User: A tryptophan in a loop, with its broad aromatic ring, is the most distinctive residue of this site on a bacterial acylphosphatase.

The target is: MRRRARISFSSTAARIWPVIRRRVVVQGQVQGVFFRDSVRRMAQQRGVKGWVANRPDAAVEAVFEGEPEAVERLVDFCREGPRGARVDSVDVTDEEPENLTGFDVR

The starting nanobody is: EVQLVESGGGLVQPGGSLTLSCAASGFTSSTSIFAWYRQAPGKKRELVAGILGSRYPNYDDSVKGRFTISRDNAKNSVYLQMNSLRAEDTAVYYCARLYFRGGKLIPDVWGQGTLVTVSS

A model of the two together, with the target as the first chain:
């Protein structure tokens, strides 16, 4: 009986889920620390579409649309934050993709 | 550490239905990836269906339209509804948690499996 196996497949995340969308709300000391610019740069490097914005309640909000691994990398970055930020919490919500183009800083 | 326990397997006639359950214990994120695999005797284990988070199901072509994967985060459980079962669906079914590595999905936690037999 096989109790535990590491099985590698031919399937990739992009073949299974070519595009996903996640909304992220980041709480903490996250405004005024180049958070939005850092997110934009990483999104552009990874082909992720969407936007990032400072909210009036001091949170940073972003939407990421793209390949699942690339989106997950952006979400992981938001959990850590750029140098100078303090991230207290990150709320992540799955959403239906909207076929966004480009990546905006708002 | 996450543990996965499958249940709901059994003997069913062709054309019948069966619901498999996968109970997860330990820490699990709402953004985790779970999948059902199956392995027939003498065959390699193959992906049947996967779900990313709570909203993104995907299916092998051989089960599309017949099987539905779903997730209940409150119960920390993943389900596979199997309808219009055929003899070729006979296999041990495994629940797995997956993570990304190098553009691929890699199973890192497996359940012990539950047997589904489709036979007259």
């Amino acid at each position: 009986m096989r109790r535990r196996a590491r099985i590698s497949f031919s399937s990739t995340a992009a073949r299974i889920w070519p595009v996903i969308r996640r909304r992220v709300v980041v709480q903490g000391q996250v405004q005024g620390v180049f958070f939005r610019d850092s997110v934009r740069r990483m999104a552009q490097q990874r082909g992720v579409k969407g936007w990032v914005a400072n909210r009036p309640d001091a949170a940073v909000e972003a939407v990421f649309e793209g390949e699942p691994e690339a989106v997950e990398r952006l979400v992981d970055f938001c959990r850590e934050g750029p140098r100078g930020a303090r991230v207290d919490s990150v709320d992540v919500t799955d959403e239906e993709p909207e076929n966004l183009t480009g990546f905006d800083v708002r | 550490e996450v543990q996965l326990v499958e249940s709901g397997g059994g003997l069913v006639q062709p054309g019948g239905s069966l619901t498999l359950s996968c109970a997860a214990s330990g820490f699990t994120s709402s953004t985790s990836i779970f999948a059902w695999y199956r392995q027939a005797p003498g065959k390699k284990r193959e992906l049947v269906a996967g779900i990313l988070g709570s909203r993104y199901p995907n299916y092998d072509d051989s089960v599309k339209g017949r099987f539905t994967i779903s997730r209940d985060n409150a119960k920390n459980s993943v389900y596979l509804q199997m309808n219009s079962l055929r003899a070729e669906d006979t296999a041990v079914y495994y629940c797995a948690r997956l993570y990304f590595r190098g553009g691929k999905l890699i199973p890192d936690v497996w359940g012990q499996g539950t047997l589904v037999t489709v036979s007259s």

How should I read the comparisons?

Expert: Every structure and every effect on binding is a computed prediction, with nothing measured. Numbering runs sequentially along each chain, without an antibody scheme. Mutations are made in the running best, initially the starting nanobody, which has no reliable placement on the target.

User: How would N to D at position 58 and Y to F at position 99 change the interaction?

Expert: They are predicted to weaken it. CDR2 gains a negative charge and CDR3 loses a hydroxyl, but neither design docks convincingly, so contacts cannot explain the decline.

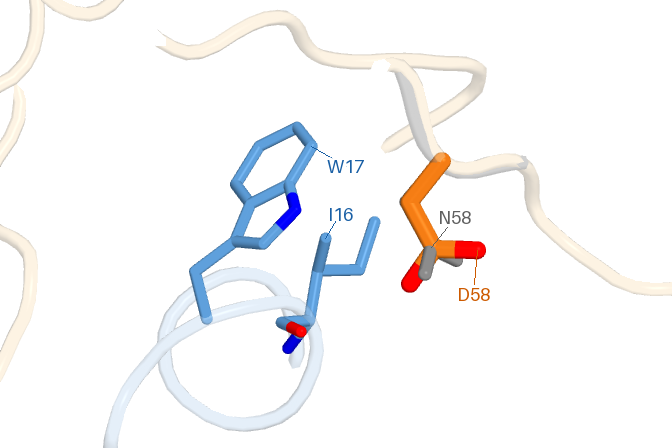
N to D at position 58 near target I16 and W17, with the old side chain gray, the new orange and target residues blue. Throughout, dashed lines are the polar contacts of just the one model drawn; the text counts only contacts that most of the models share.

User: Estimate whether L to Y at position 52 with N to F at position 58 improves, impairs or maintains binding.

Expert: It likely impairs binding. With these aromatic rings added to CDR2, the nanobody's placement stays uncertain.

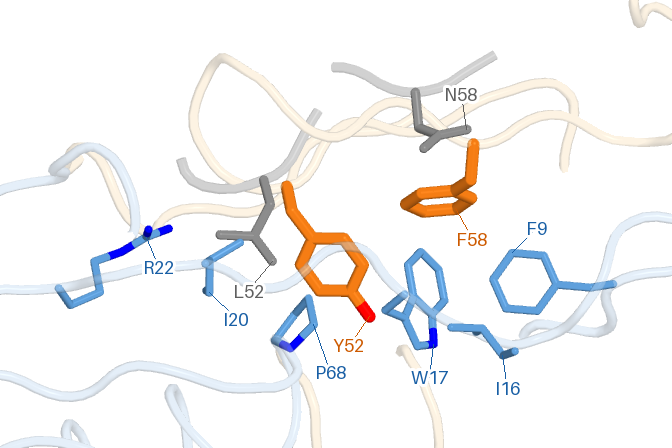
L to Y at position 52 and N to F at position 58, near target F9, I16, W17 and I20.

User: Is F to Y at position 34 with R to T at position 55 an upgrade?

Expert: No, a predicted downgrade. CDR1 gains a hydroxyl and CDR2 loses a positive charge, with no dependable interface to interpret.

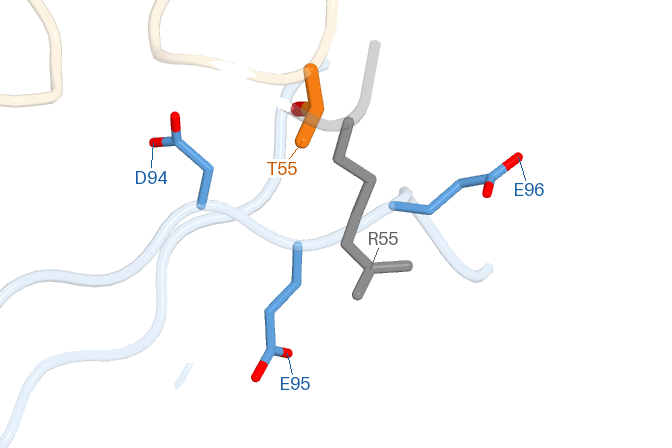
R to T at position 55 near target D94, E95 and E96.

User: For tighter binding, is I to N at position 33 with G to D at position 50 worth synthesizing?

Expert: Probably not; predicted binding looks about unchanged. Making CDR1 and CDR2 more polar leaves the docking unresolved, and the start remains the running best.

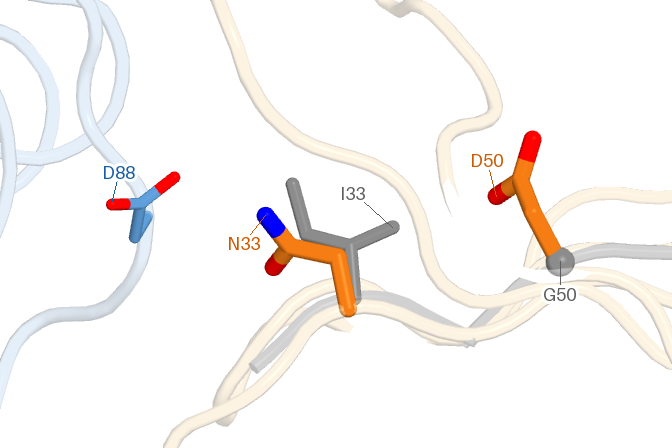
I to N at position 33 and G to D at position 50, with target D88.

User: What is the net effect of S to E at position 54 and P to T at position 57?

Expert: A predicted net loss in binding. CDR2 gains an acid and gives up proline's rigidity, but no trustworthy contacts show why that hurts.

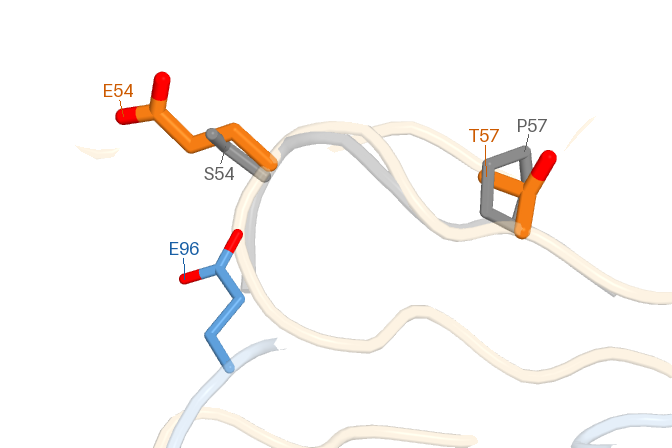
S to E at position 54 and P to T at position 57, with target E96.

User: How would R to T at position 55 and G to T at position 103 change the interaction?

Expert: They are predicted to strengthen it, giving a new running best. A defined pose emerges, with T55 in CDR2 hydrogen bonding to target E96. In CDR3, T103 makes a backbone-to-backbone hydrogen bond with target A13 and rests against target P68, E69 and E72. Threonine offers both a hydroxyl and a small packing surface, though neither mutation can take sole credit.

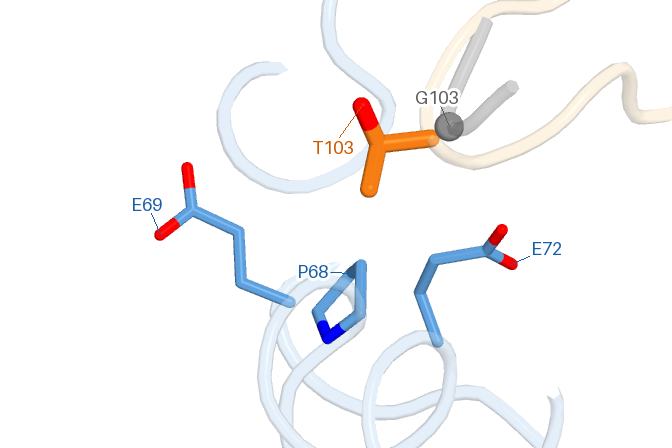
G to T at position 103 near target P68, E69 and E72.

User: Does G to T at position 53 with T to Y at position 103 improve, impair or maintain binding?

Expert: It likely impairs binding. Binder G53 only grazes target E96, while binder T103 sits against a target helix. With both enlarged, the pose becomes uncertain, leaving the cause unclear.

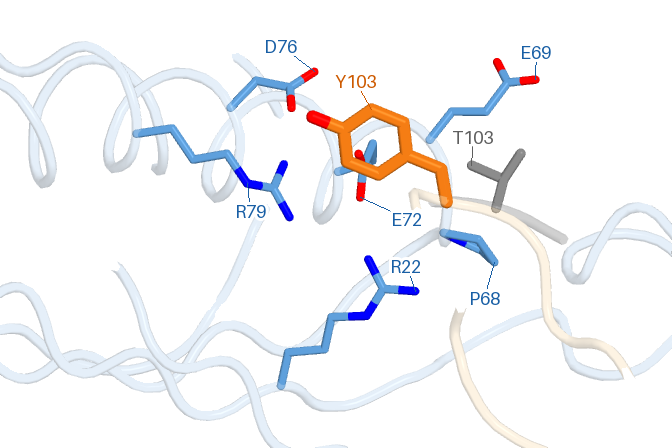
T to Y at position 103, overlaid on the earlier pose near target P68, E69, E72 and D76.

User: Is G to T at position 53 with N to G at position 58 an upgrade?

Expert: Yes, a predicted upgrade, and both carry forward. Binder T53 hydrogen bonds to target D94. Binder G58 gives up asparagine's packing and hydrogen bond with target I16, but the pose shifts and binder Y59 bonds to that residue's backbone instead. Binder L52 moves from target E96 to D94, and binder Y56 settles against target E96. Glycine may make room for this rearrangement.

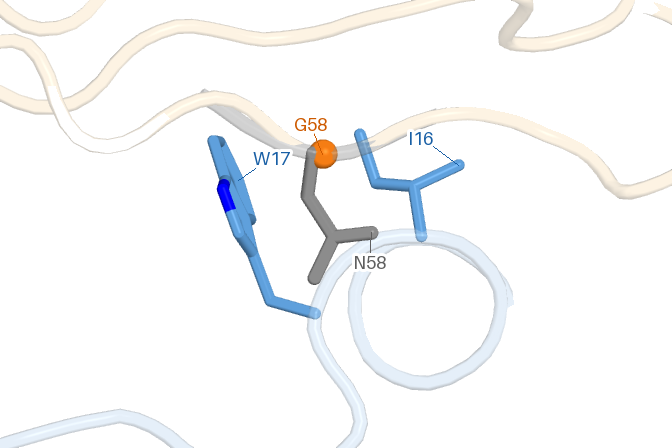
N to G at position 58 near target I16 and W17.

User: Is T to G at position 53 with G to E at position 58 worth making for tighter binding?

Expert: No, it is predicted to bind worse. Position 53 loses its hydrogen bonds to target D94. Binder E58 lies against target I16 and W17, but the pose shifts and the newly gained contacts of binder L52, Y56 and Y59 disappear. Fresh hydrogen bonds to target D94 and E96 apparently do not compensate.

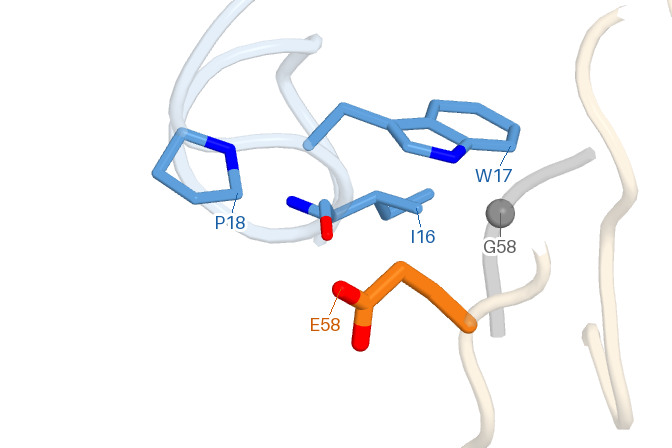
G to E at position 58 near target I16, W17 and P18.

User: What is the net effect of S to Y at position 54 and G to L at position 58?

Expert: A large predicted loss in binding. Binder S54 fits against target D94 and E95, with a backbone hydrogen bond to the former, and binder G58 skims target I16 and W17. The variant has no reliable placement, perhaps because bulky side chains crowd CDR2.

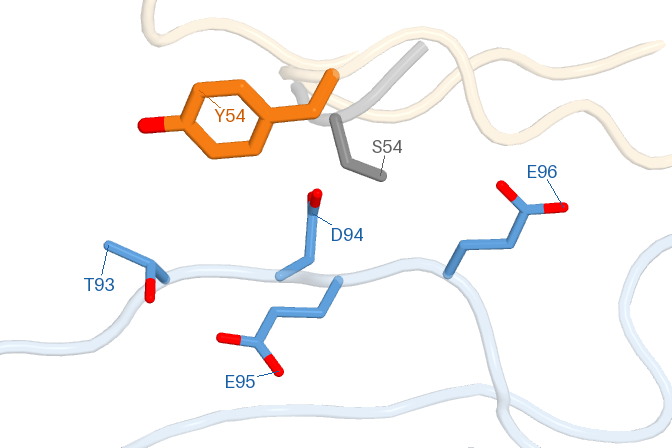
S to Y at position 54, overlaid on the earlier pose near target D94, E95 and E96.

User: How would I to Y at position 33 and T to Y at position 103 change the interaction?

Expert: They are expected to strengthen it, and this becomes the running best. Where binder I33 only brushes target W17, binder Y33 hydrogen bonds to target R22 and D94. Binder Y103 extends threonine's packing on target E72 and R73 to E69 and D76, hydrogen bonding to the last. Tyrosine's reach and hydroxyl seem to suit these charged patches. Since Y103 also appears in an earlier losing design, context probably matters.

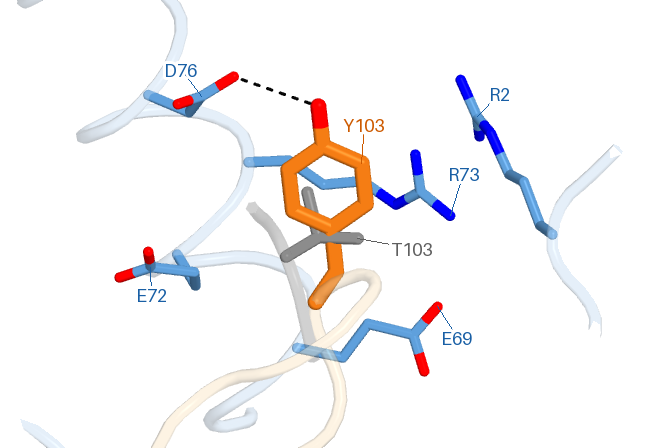
T to Y at position 103 near target E69, E72, R73 and D76.

User: Estimate the effect on binding of T to V at position 53 with L to Y at position 105.

Expert: It likely impairs binding severely. Valine lacks the hydroxyl that binder T53 can offer target D94, and tyrosine may be too large where binder L105 nestles against target A13 and W17. Either could explain why the pose is no longer dependable.

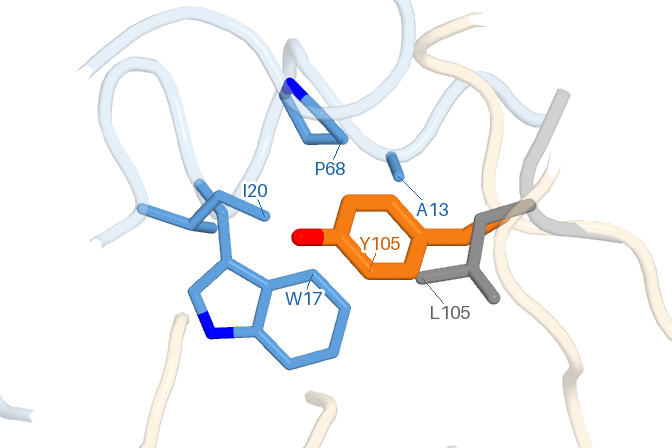
L to Y at position 105, overlaid on the earlier pose near target A13 and W17.

User: Is Y to S at position 33 with Y to G at position 103 an upgrade?

Expert: No, a steep predicted downgrade. Binder S33 loses the hydrogen bonds to target R22 and D94, binder G103 scarcely reaches the helix, and binder F100 leaves target P68. This supports the value of the tyrosines as a pair.

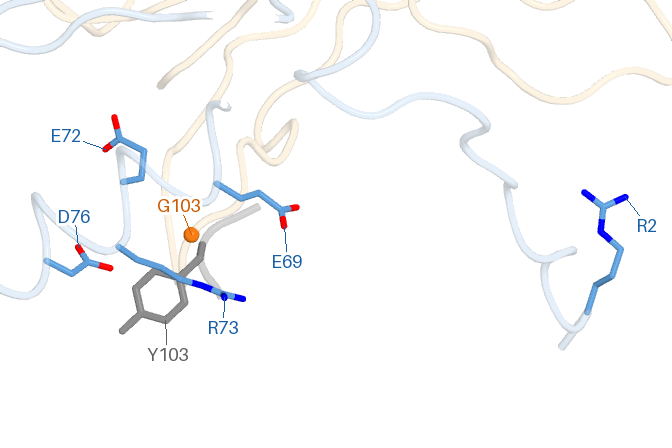
Y to G at position 103 near target E69, E72, R73 and D76.

User: Is P to Y at position 57 with I to Y at position 106 worth synthesizing?

Expert: No, it is predicted to bind far worse. Binder P57 only grazes target W17 and binder I106 has no consistent partner, yet the variant loses its defined placement. The contacts do not explain this.

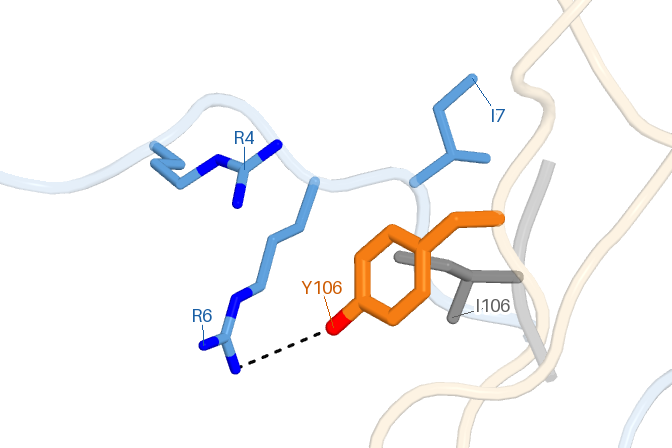
I to Y at position 106 near target R4, R6 and I7.

User: What is the net effect of Y to F at position 56 and Y to N at position 59?

Expert: A large loss in computed binding. Binder Y56 lies against target W17, E96 and P97, while binder Y59 lightly touches target R15 and I16. Removing the former's hydroxyl and the latter's ring leaves the docking uncertain, and either could be responsible.

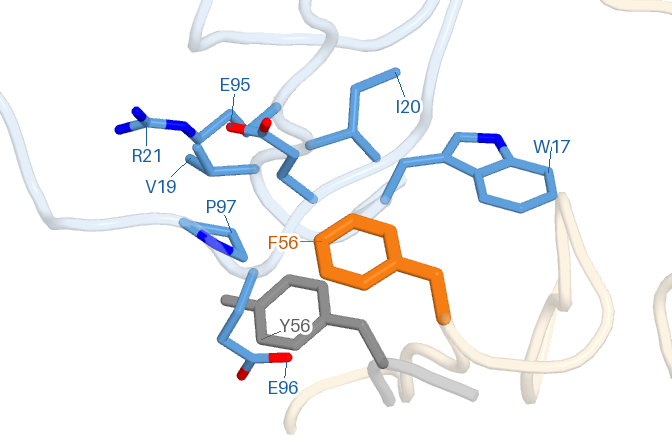
Y to F at position 56 near target W17, E96 and P97.

User: How would Y to W at position 59 and L to F at position 105 change the interaction?

Expert: They are predicted to weaken it greatly. Larger side chains replace those beside target R15 and I16 and against target A13 and W17, and no convincing pose remains. Both aromatic replacements of binder L105 fare badly, suggesting limited room, though neither is tested alone.

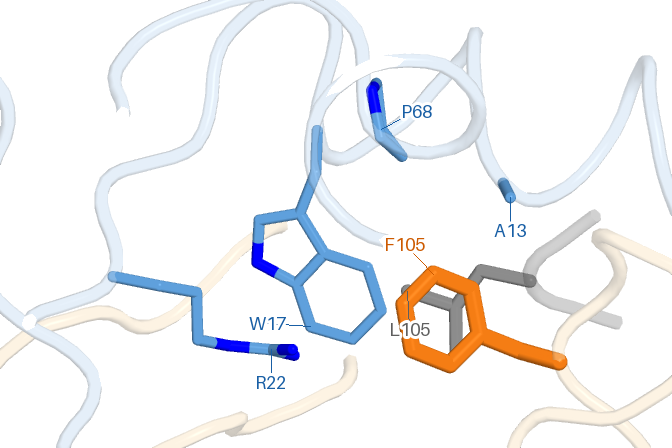
L to F at position 105 near target A13 and W17.

User: Does L to A at position 52 with P to Q at position 107 improve, impair or maintain binding?

Expert: It likely impairs binding sharply. Alanine loses most of leucine's packing against target W17, I20 and D94. The pose shifts, and binder Y33 loses its hydrogen bond to target D94. Position 107 has no lasting contact in either design, though proline might help shape CDR3.

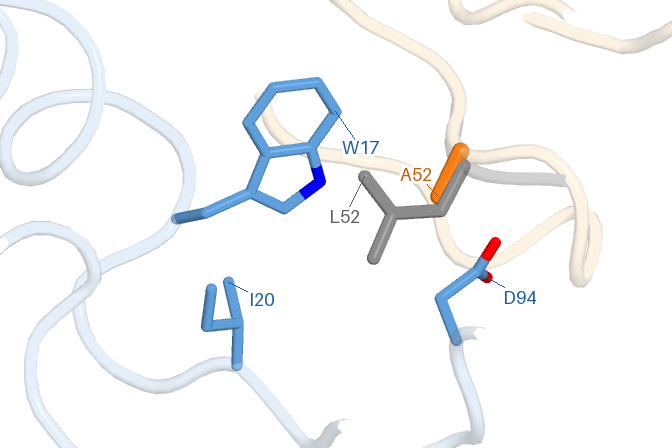
L to A at position 52 near target W17, I20 and D94.

User: Is L to Y at position 52 with Y to R at position 99 an upgrade?

Expert: Yes, a predicted upgrade and the new running best. Binder Y52 keeps the packing against target W17, I20 and D94 and adds a hydrogen bond to the backbone of target E95. Position 99 has no stable contact before or after, but could contribute indirectly. Framework Y37 and R45 gain packing on target F9 and I7, respectively, while hydrogen bonds from binder Y33 to target R22 and binder T53 to target D94 disappear. Y52 also occurs in an early losing design, so any benefit probably depends on its neighbours.

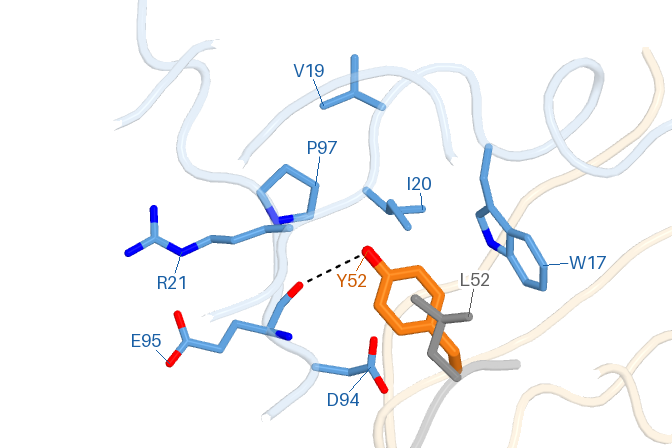
L to Y at position 52 near target W17, I20, D94 and E95.

User: Which design is best overall?

Expert: That one, with a confidently modelled interface and far better predicted binding than the start: EVQLVESGGGLVQPGGSLTLSCAASGFTSSTSYFAWYRQAPGKKRELVAGIYTSTYPGYDDSVKGRFTISRDNAKNSVYLQMNSLRAEDTAVYYCARLRFRGYKLIPDVWGQGTLVTVSS

It carries Y33, Y52, T53, T55, G58, R99 and Y103.

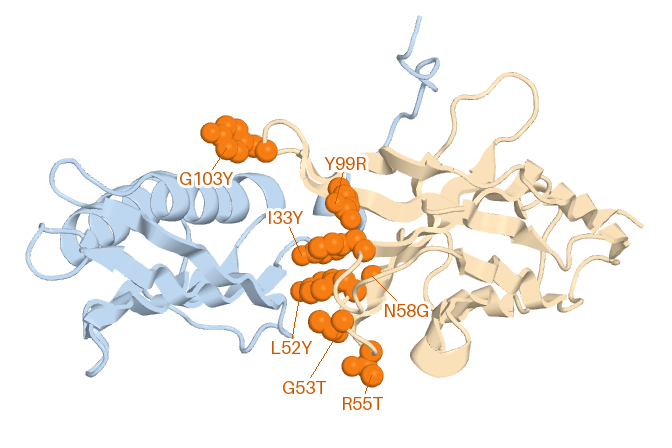
The final complex, with the target pale blue, the binder pale orange and mutated side chains as orange spheres.

User: What does this target want from a binder?

Expert: The predictions favor surrounding target W17 with tyrosines at binder positions 33, 52 and 56 and leucine at 105. They favor hydroxyls facing the target's acids: binder Y33 to target D94, T55 to target E96, and Y103 to target D76. Binder T53 rests against target D94 and E95, and binder F100 covers target I20, R22, P68 and E72. Binder Y37, R45, I106, P107 and W110 gather around target F9, while salt bridges join binder D60 to target R15 and binder K104 to target E69.

Because mutations come in pairs, the warnings are inferences. The predictions favor keeping binder positions 54 and 58 small and retaining Y56, P57, Y59 and P107. They disfavor aromatic rings at 105 and 106, valine at 53, and small side chains at 33, 52 and 103.